Side chain changes in a minibinder for an Spx/MgsR family protein

The surface this binder covers is mostly helical, with small and nonpolar side chains lying among charged ones. It belongs to an Spx/MgsR family RNA polymerase-binding regulatory protein from a Myxococcales bacterium, and the 65-residue minibinder faces it with four strands and a loop. All structures and binding outcomes here are computed, not measured.

Target sequence: MKRPLLLSYAACGTCKKARKWLSERGIEVDVRAIVDDPPRPSELDAWLPASGLPASKWLNTSGASYRELGGKATFDGASDERIAAMLAGDGKLVKRPVLVDEVAGLVVLVGFSEAAYSAHFEPPATLRSGKAPSAASPKPVAPSGAAATAKKPAKNPAKKAASATPESPATPAKKPAKKPAKRVP

Starting binder sequence: QPPSSSYYSYRILAYFRFRGATYFLIQRGDKLRAYVMFRRNGKLQFEEISVERFRRELRRARAAQ

Here is the predicted structure of the unmutated complex.
């Protein structure tokens, strides 16, 4: 039986939460270091649709690569294929963790959500006494109160991109190719 | 059959590294798009490029093998 795959980063708090949640339930996973072995293009071609999420929801918005590429100014409104290419080009852009489970088809969970993990690994078998026997859906609990906001200072001080055109990108032909080492490993 | 053609109707057709840059060719519907990812002054950059430039760099990369 193939175990689920968890793409993870060792110093990631949400990854630690996911691994704790799985361990507490005896769910064994194979762990893949997302920086050393990022999703490949062929994997993303299958995993992005299977996640049911737009490619933008796969972005690690807290990371340096996201900021270096321009953050919201670059990614808001970017097409799915543009974001997918960026994810394939830099594993630091990929939100952590990513759970991939192929046992019953392909299921891909991006980020850690107890609700999503519970729905996948602990599907309801019967209703419990704590739940009404009605089919009424439980109240979704978005933790919207957490966005209460008093974000200290996280706002950029009004940088208008006064130049509507970013400087034209030079060709990425770098000068280091003067040695005759053209062999690819 | 594609899993969600209205959501993810694209395919990464080619991907290669050459001289410190990574190049992508992507099909979206009937159209091709190309991109390059690279670092300039230590900062990651990502730009759309022409398919002609993609093909030229691919030929250069193959010739350097």
């Amino acid at each position: 039986m193939k175990r689920p795959l968890l793409l993870s980063y060792a110093a990631c708090g949400t990854c630690k939460k996911a691994r704790k949640w799985l361990s507490e339930r005896g769910i064994e996973v194979d762990v893949r270091a997302i920086v050393d072995d990022p999703p490949r293009p062929s994997e993303l071609d299958a995993w992005l649709p299977a996640s049911g999420l737009p490619a933008s929801k796969w972005l690690n918005t807290s990371g340096a690569s996201y900021r270096e590429l321009g953050g919201k100014a670059t990614f808001d409104g970017a097409s799915d294929e543009r974001i997918a290419a960026m994810l394939a080009g830099d594993g630091k852009l990929v939100k952590r963790p990513v759970l991939v489970d192929e046992v019953a088809g392909l299921v891909v969970l991006v980020g850690f959500s107890e609700a999503a993990y519970s729905a996948h690994f602990e599907p309801p078998a019967t209703l419990r006494s704590g739940k009404a026997p009605s089919a009424a859906s439980p109240k979704p609990v978005a933790p919207s109160g957490a966005a209460a906001t008093a974000k200290k200072p996280a706002k950029n001080p009004a940088k208008k991109a006064a130049s509507a055109t970013p400087e034209s990108p030079a060709t990425p032909a770098k000068k280091p190719a003067k040695k005759p080492a053209k062999r690819v490993p | 059959q594609p899993p969600s053609s209205s959501y993810y109707s694209y395919r990464i057709l080619a991907y290669f590294r050459f001289r410190g840059a990574t190049y992508f060719l992507i099909q979206r519907g009937d159209k091709l798009r190309a991109y390059v990812m690279f670092r300039r002054n230590g900062k990651l950059q990502f730009e759309e490029i022409s398919v002609e430039r993609f093909r030229r760099e691919l030929r250069r990369a193959r010739a350097a093998q």

The binder's Phe24, Ile26, Tyr35, Met37 and Phe46 cover the target helix running from Asp80 to Gly89. Its Arg28 and Arg39 form salt bridges with target Glu81 and Glu68, respectively. Each round mutates the best design so far, initially this one.

Round 1 changes phenylalanine 46 to isoleucine, which likely loses on binding against the starting design. From the fourth strand, the phenylalanine rests on target Arg82, Ala85 and Met86. The variant cannot be placed reliably on the target, but a shorter, branched side chain plausibly covers less of that patch.

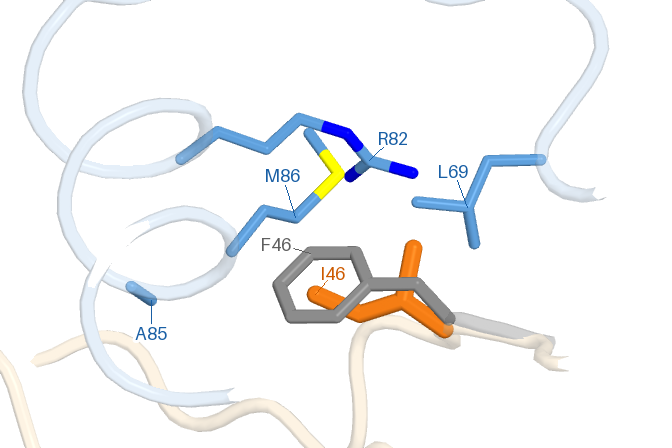
Phenylalanine 46 to isoleucine near target Arg82, Ala85 and Met86, with the old side chain gray, the new one orange and target residues blue. In every panel, a dashed line is a polar contact in that particular model; the text counts only contacts that most of the models share.

Round 2 pairs phenylalanine 46 to isoleucine with glutamate 47 to phenylalanine, a combination predicted to disfavor binding. Glu47 has no stable partner on the target, and the variant's position is uncertain. An aromatic ring next door apparently cannot replace the one at position 46.

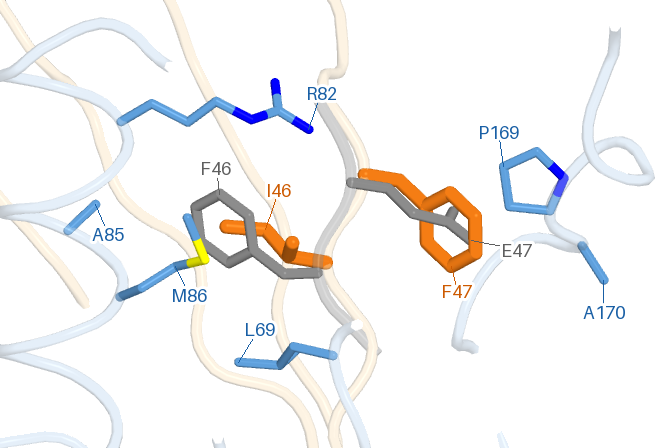
Phenylalanine 46 to isoleucine and glutamate 47 to phenylalanine, with target Arg82, Met86 and Pro169.

In round 3, following phenylalanine 46 to tyrosine, the binder is expected to bind more weakly. No dependable bound structure emerges. The ring survives, so the added hydroxyl may be crowded, or stripped of water, near target Ala85 and Met86.

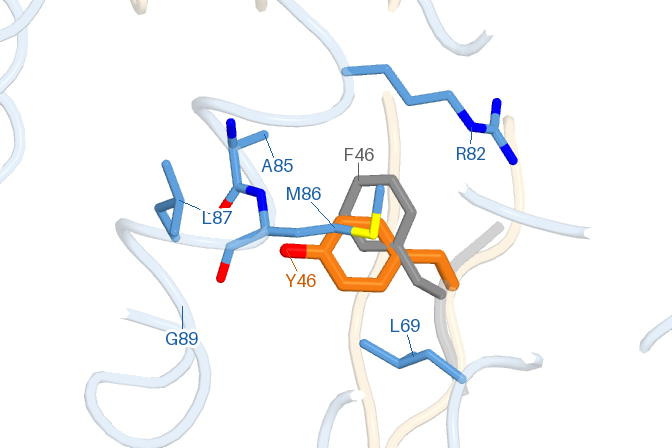
Phenylalanine 46 to tyrosine, with target Arg82, Ala85 and Met86.

With proline 3 to histidine, leucine 44 to tyrosine and phenylalanine 46 to tyrosine, the round 4 binder would be expected to underperform the best design so far.

Correction of order: that combination belongs to round 6. Round 4 changes phenylalanine 38 to leucine, glutamine 45 to valine and glutamate 47 to tryptophan, and is predicted to underperform as well. Of these strand residues, only Gln45 even grazes the target, at Leu69. The variant has no clear placement, and the contacts do not explain the loss.

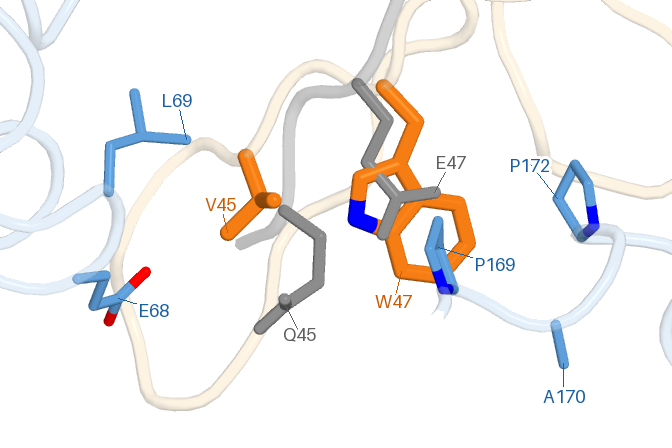
Glutamate 47 to tryptophan and glutamine 45 to valine, with target Glu68, Leu69 and Pro169.

Round 5, phenylalanine 38 to leucine with arginine 39 to glutamine, likely loses on binding. Neutral glutamine cannot reproduce the salt bridge from the third strand to target Glu68. That is a plausible cost, although the new geometry is uncertain and Leu38 may contribute.

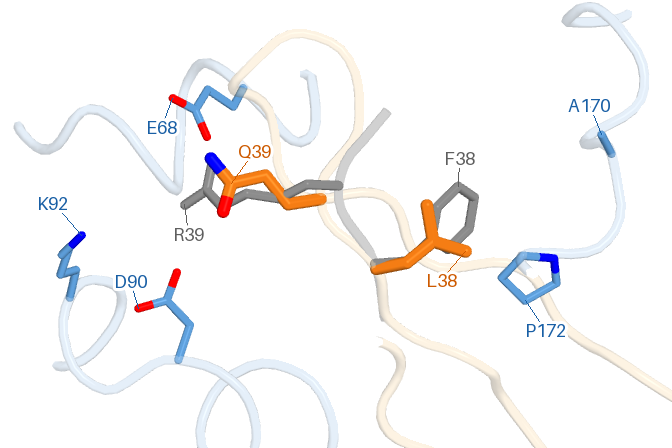
Arginine 39 to glutamine and phenylalanine 38 to leucine, with target Glu68, Asp90 and Lys92.

In round 6, proline 3 to histidine, leucine 44 to tyrosine and phenylalanine 46 to tyrosine together disfavor predicted binding. Pro3 makes no lasting contact, whereas binder Leu44 nestles against target Ser65, Leu69 and Asp90. Two tyrosines may overfill this side of the interface, but without a trustworthy structure no single mutation can be blamed.

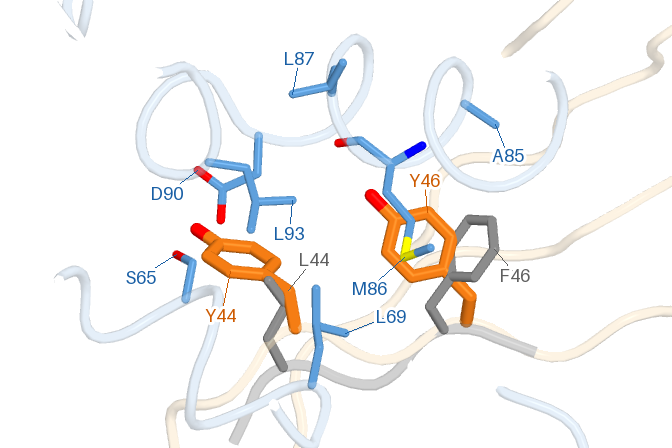
Phenylalanine 46 and leucine 44 each to tyrosine, with target Ser65, Leu69, Met86 and Asp90.

After alanine 21 to arginine, arginine 33 to glutamate and arginine 53 to isoleucine in round 7, modelled binding is weaker. Only Arg33, on the third strand, brushes the target, at Glu81. A glutamate there could repel that acid, though the variant's placement is unresolved and the other mutations could affect the fold.

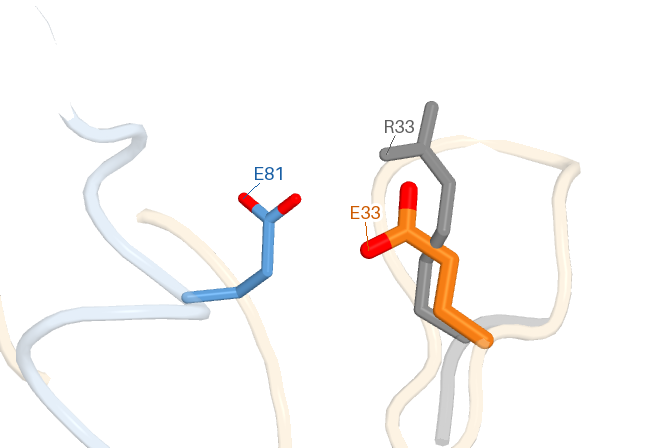
Arginine 33 to glutamate, with target Glu81.

With phenylalanine 38 to arginine, the round 8 binder is expected to trail the best design so far. Phe38 has no consistent target contact, and the variant finds no convincing position. The contacts leave this result unexplained.

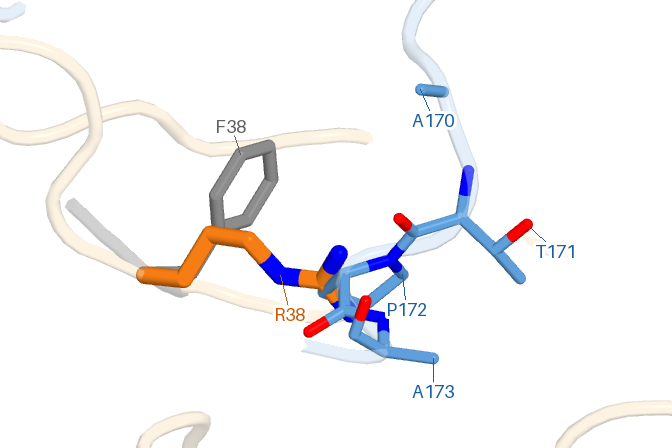
Phenylalanine 38 to arginine, with target Ala170, Thr171, Pro172 and Ala173.

Round 9 combines serine 9 to asparagine, tyrosine 10 to methionine and tyrosine 35 to phenylalanine, and likely wins on binding by a large margin. Loop position 9 stays out of steady contact. On the first strand, Met10 keeps the tyrosine's contacts with target Asp80 and Glu81 but gives up Ala84. On the third, Phe35 reaches target Glu81 and Ala85 as well as Arg82, perhaps because a ring without a hydroxyl settles more easily against the helix.

The binder also shifts, and its Tyr7 takes over from Tyr8 in contacting target Leu48 and Pro49 and hydrogen bonding to the backbone of Leu53. The gain cannot be assigned to one mutation, and all three carry forward.

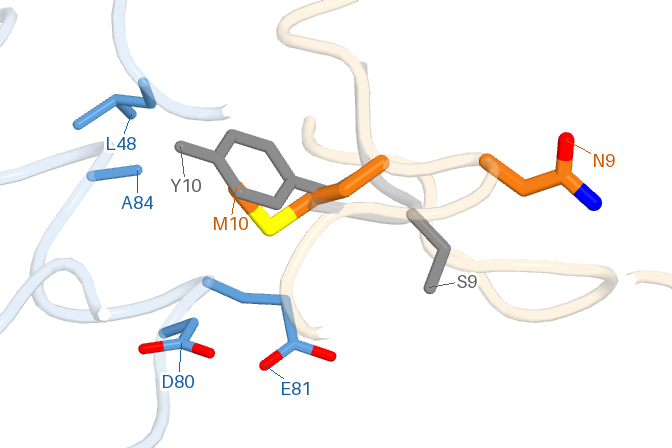
Tyrosine 10 to methionine and serine 9 to asparagine, with target Leu48, Asp80, Glu81 and Ala84.

In round 10, arginine 28 to isoleucine on the second strand is predicted to disfavor binding strongly. The arginine both lies against target Glu81 and pairs with its charge. Isoleucine is short and neutral, so losing that pairing may be why the variant has no reliable bound position.

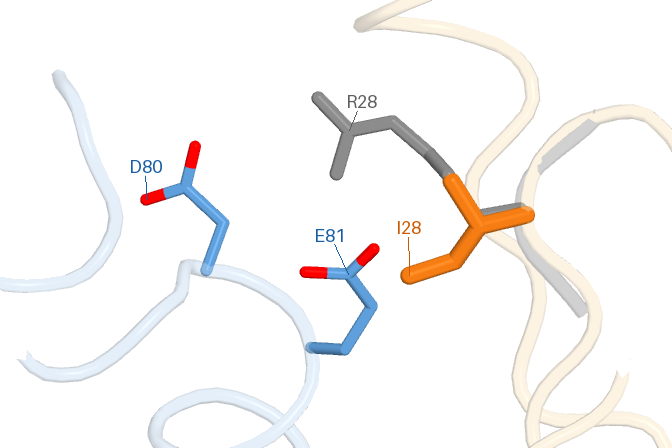
Arginine 28 to isoleucine, with target Asp80 and Glu81.

Following arginine 60 to glutamine in round 11, predicted binding is weaker. This position lies in the binder's helix, and neither side chain holds a target contact. The binder shifts, but no direct interaction accounts for the loss.

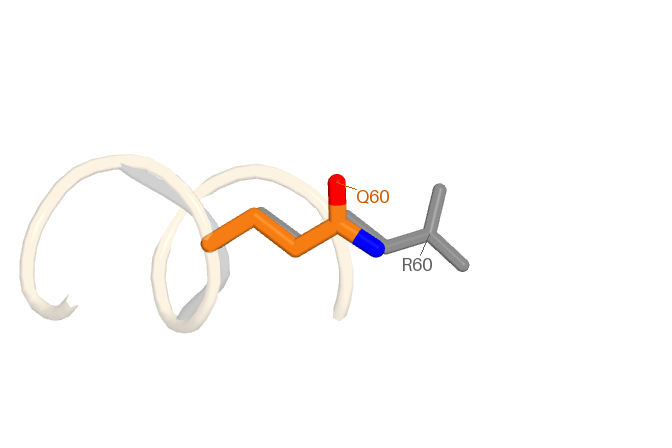
Arginine 60 to glutamine, with no target residue near enough to draw.

With tyrosine 15 to asparagine and glutamate 47 to aspartate, the round 12 binder is expected to outbind the best design so far. Tyr15, on the first strand, rests on target Pro41, which Asn15 only skims, and position 47 loses a faint contact with target Lys175. Meanwhile the binder moves, bringing its Lys43 against target Glu68. The benefit may therefore come from repositioning, and both mutations are kept.

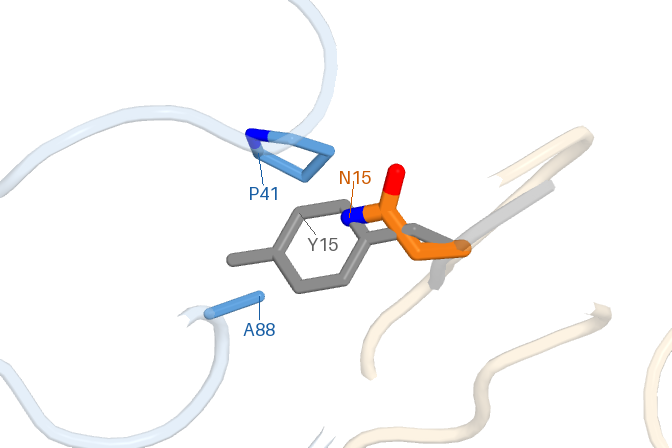
Tyrosine 15 to asparagine, with target Pro41 and Ala88.

Round 13, isoleucine 12 to asparagine, likely loses heavily on binding. This first-strand isoleucine sits against target Pro41 and Asp45, with a backbone hydrogen bond to the latter. The variant cannot be positioned with confidence. Asparagine is similar in size but polar, which suggests that the site needs nonpolar packing.

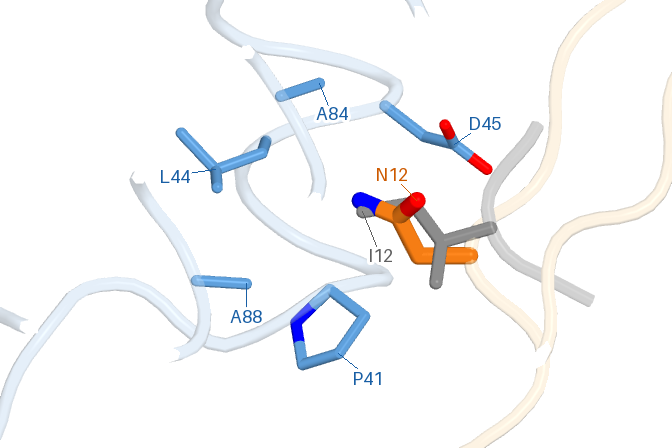
Isoleucine 12 to asparagine, with target Pro41, Leu44 and Asp45.

In round 14, lysine 43 to arginine, leucine 44 to proline and phenylalanine 46 to valine sharply disfavor computed binding. Arg43 hardly reaches target Glu68. Pro44 keeps only target Leu69 among the leucine's partners and loses the backbone hydrogen bond to Glu68, consistent with proline's missing amide hydrogen and poor fit in strands. Val46 retains target Met86 and gains a backbone hydrogen bond to Arg82, but loses the ring's packing against Arg82 and Ala85.

Elsewhere, binder Tyr7 loses part of its hold. New contacts, including a salt bridge from binder Arg11 to target Asp45, apparently do not compensate.

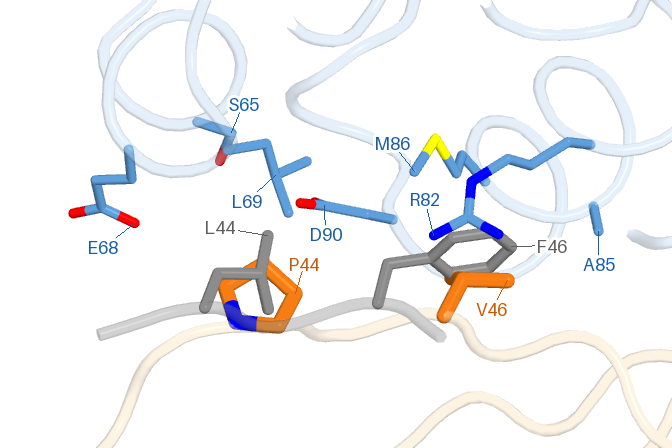
Leucine 44 to proline and phenylalanine 46 to valine, with target Glu68, Leu69, Arg82 and Met86.

Following leucine 13 to alanine in round 15, the binder is predicted to bind more strongly, and the mutation carries forward. Neither residue at this first-strand position steadily touches the target, and binder Arg28 even loses its packing against target Glu81 while keeping the salt bridge. The contacts do not explain the gain.

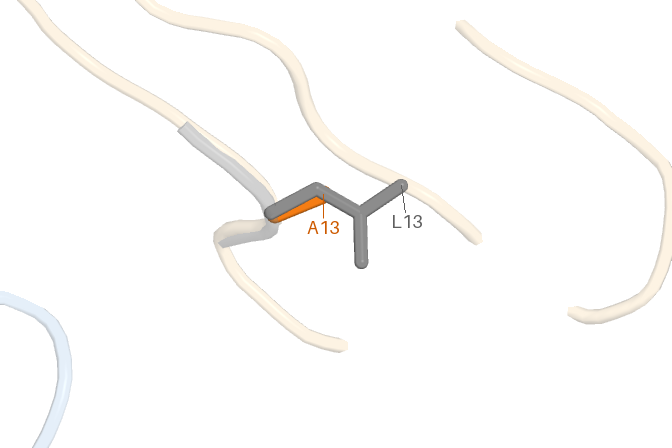
Leucine 13 to alanine, with no target residue near enough to draw.

With serine 4 to valine, serine 6 to alanine and phenylalanine 35 to glutamine, the round 16 binder is expected to fall far behind the best design so far. Ser4 has no regular partner, but Ser6 hydrogen bonds to target Asp80, and Phe35 covers target Glu81, Arg82 and Ala85. The variant's placement is uncertain, and losing the hydroxyl, the ring or both could be responsible.

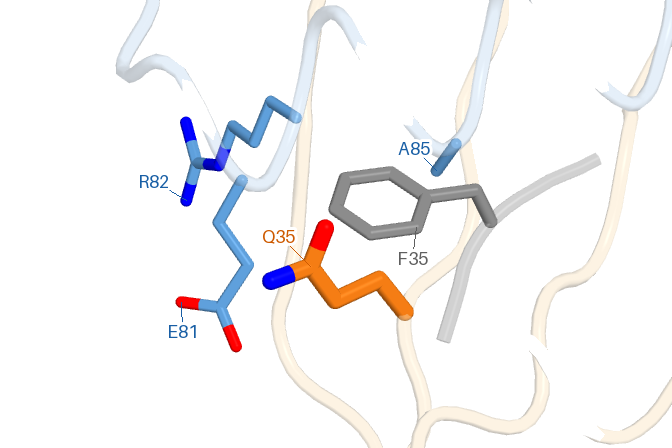
Phenylalanine 35 to glutamine, with target Glu81, Arg82 and Ala85.

Round 17, arginine 19 to leucine, likely ties on binding. This loop position makes no sustained target contact in either form, which may be why removing its charge matters little. Arg19 stays.

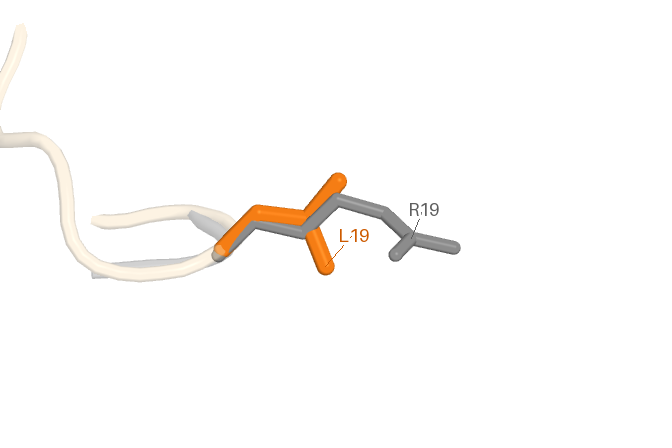
Arginine 19 to leucine, with no target residue near enough to draw.

In round 18, tyrosine 23 to phenylalanine has a roughly neutral influence on predicted binding. Neither ring engages the target steadily from this second-strand position, so the hydroxyl seems dispensable. The mutation is not kept.

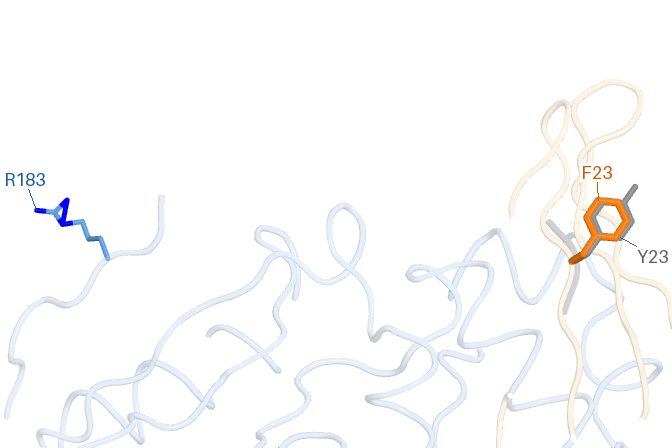
Tyrosine 23 to phenylalanine, with target Arg183.

The best design overall comes from round 15 and carries Asn9, Met10, Ala13, Asn15, Phe35 and Asp47. Its predicted binding is far better than that of the start, and its interface is modelled with confidence.

Final binder sequence: QPPSSSYYNMRIAANFRFRGATYFLIQRGDKLRAFVMFRRNGKLQFDEISVERFRRELRRARAAQ

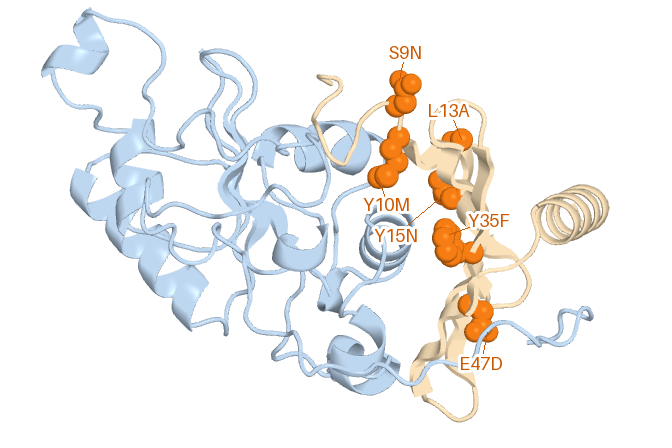
The final complex, with the target pale blue, the binder pale orange and side chains that differ from the start as orange spheres.

The predictions favor a nonpolar sheet face over the target helix around Ala85 and Met86, supplied by binder Phe24, Ile26, Phe35, Met37 and Phe46. Position 46 prefers phenylalanine to isoleucine or tyrosine, while the support for Phe35 and Met10 comes only from combined mutations. On the flanks, the favored design places nonpolar Ile12 against target Pro41, and binder Leu44 against target Leu69 with a backbone hydrogen bond to Glu68. In the binder's loop, Ser6 hydrogen bonds to target Asp80, and Tyr7 to the backbone of target Leu53 and Ala55.

The predictions also favor positive charge opposite the target's acids, with Arg28 and Arg33 at Glu81 and Arg39 at Glu68. They argue against removing or reversing those charges, putting polar side chains at positions 12 or 35, or placing proline in the fourth strand, although several of these changes appear only alongside others. Positions without steady contacts matter too, with predicted binding favoring alanine at 13, phenylalanine at 38 and arginine at 60.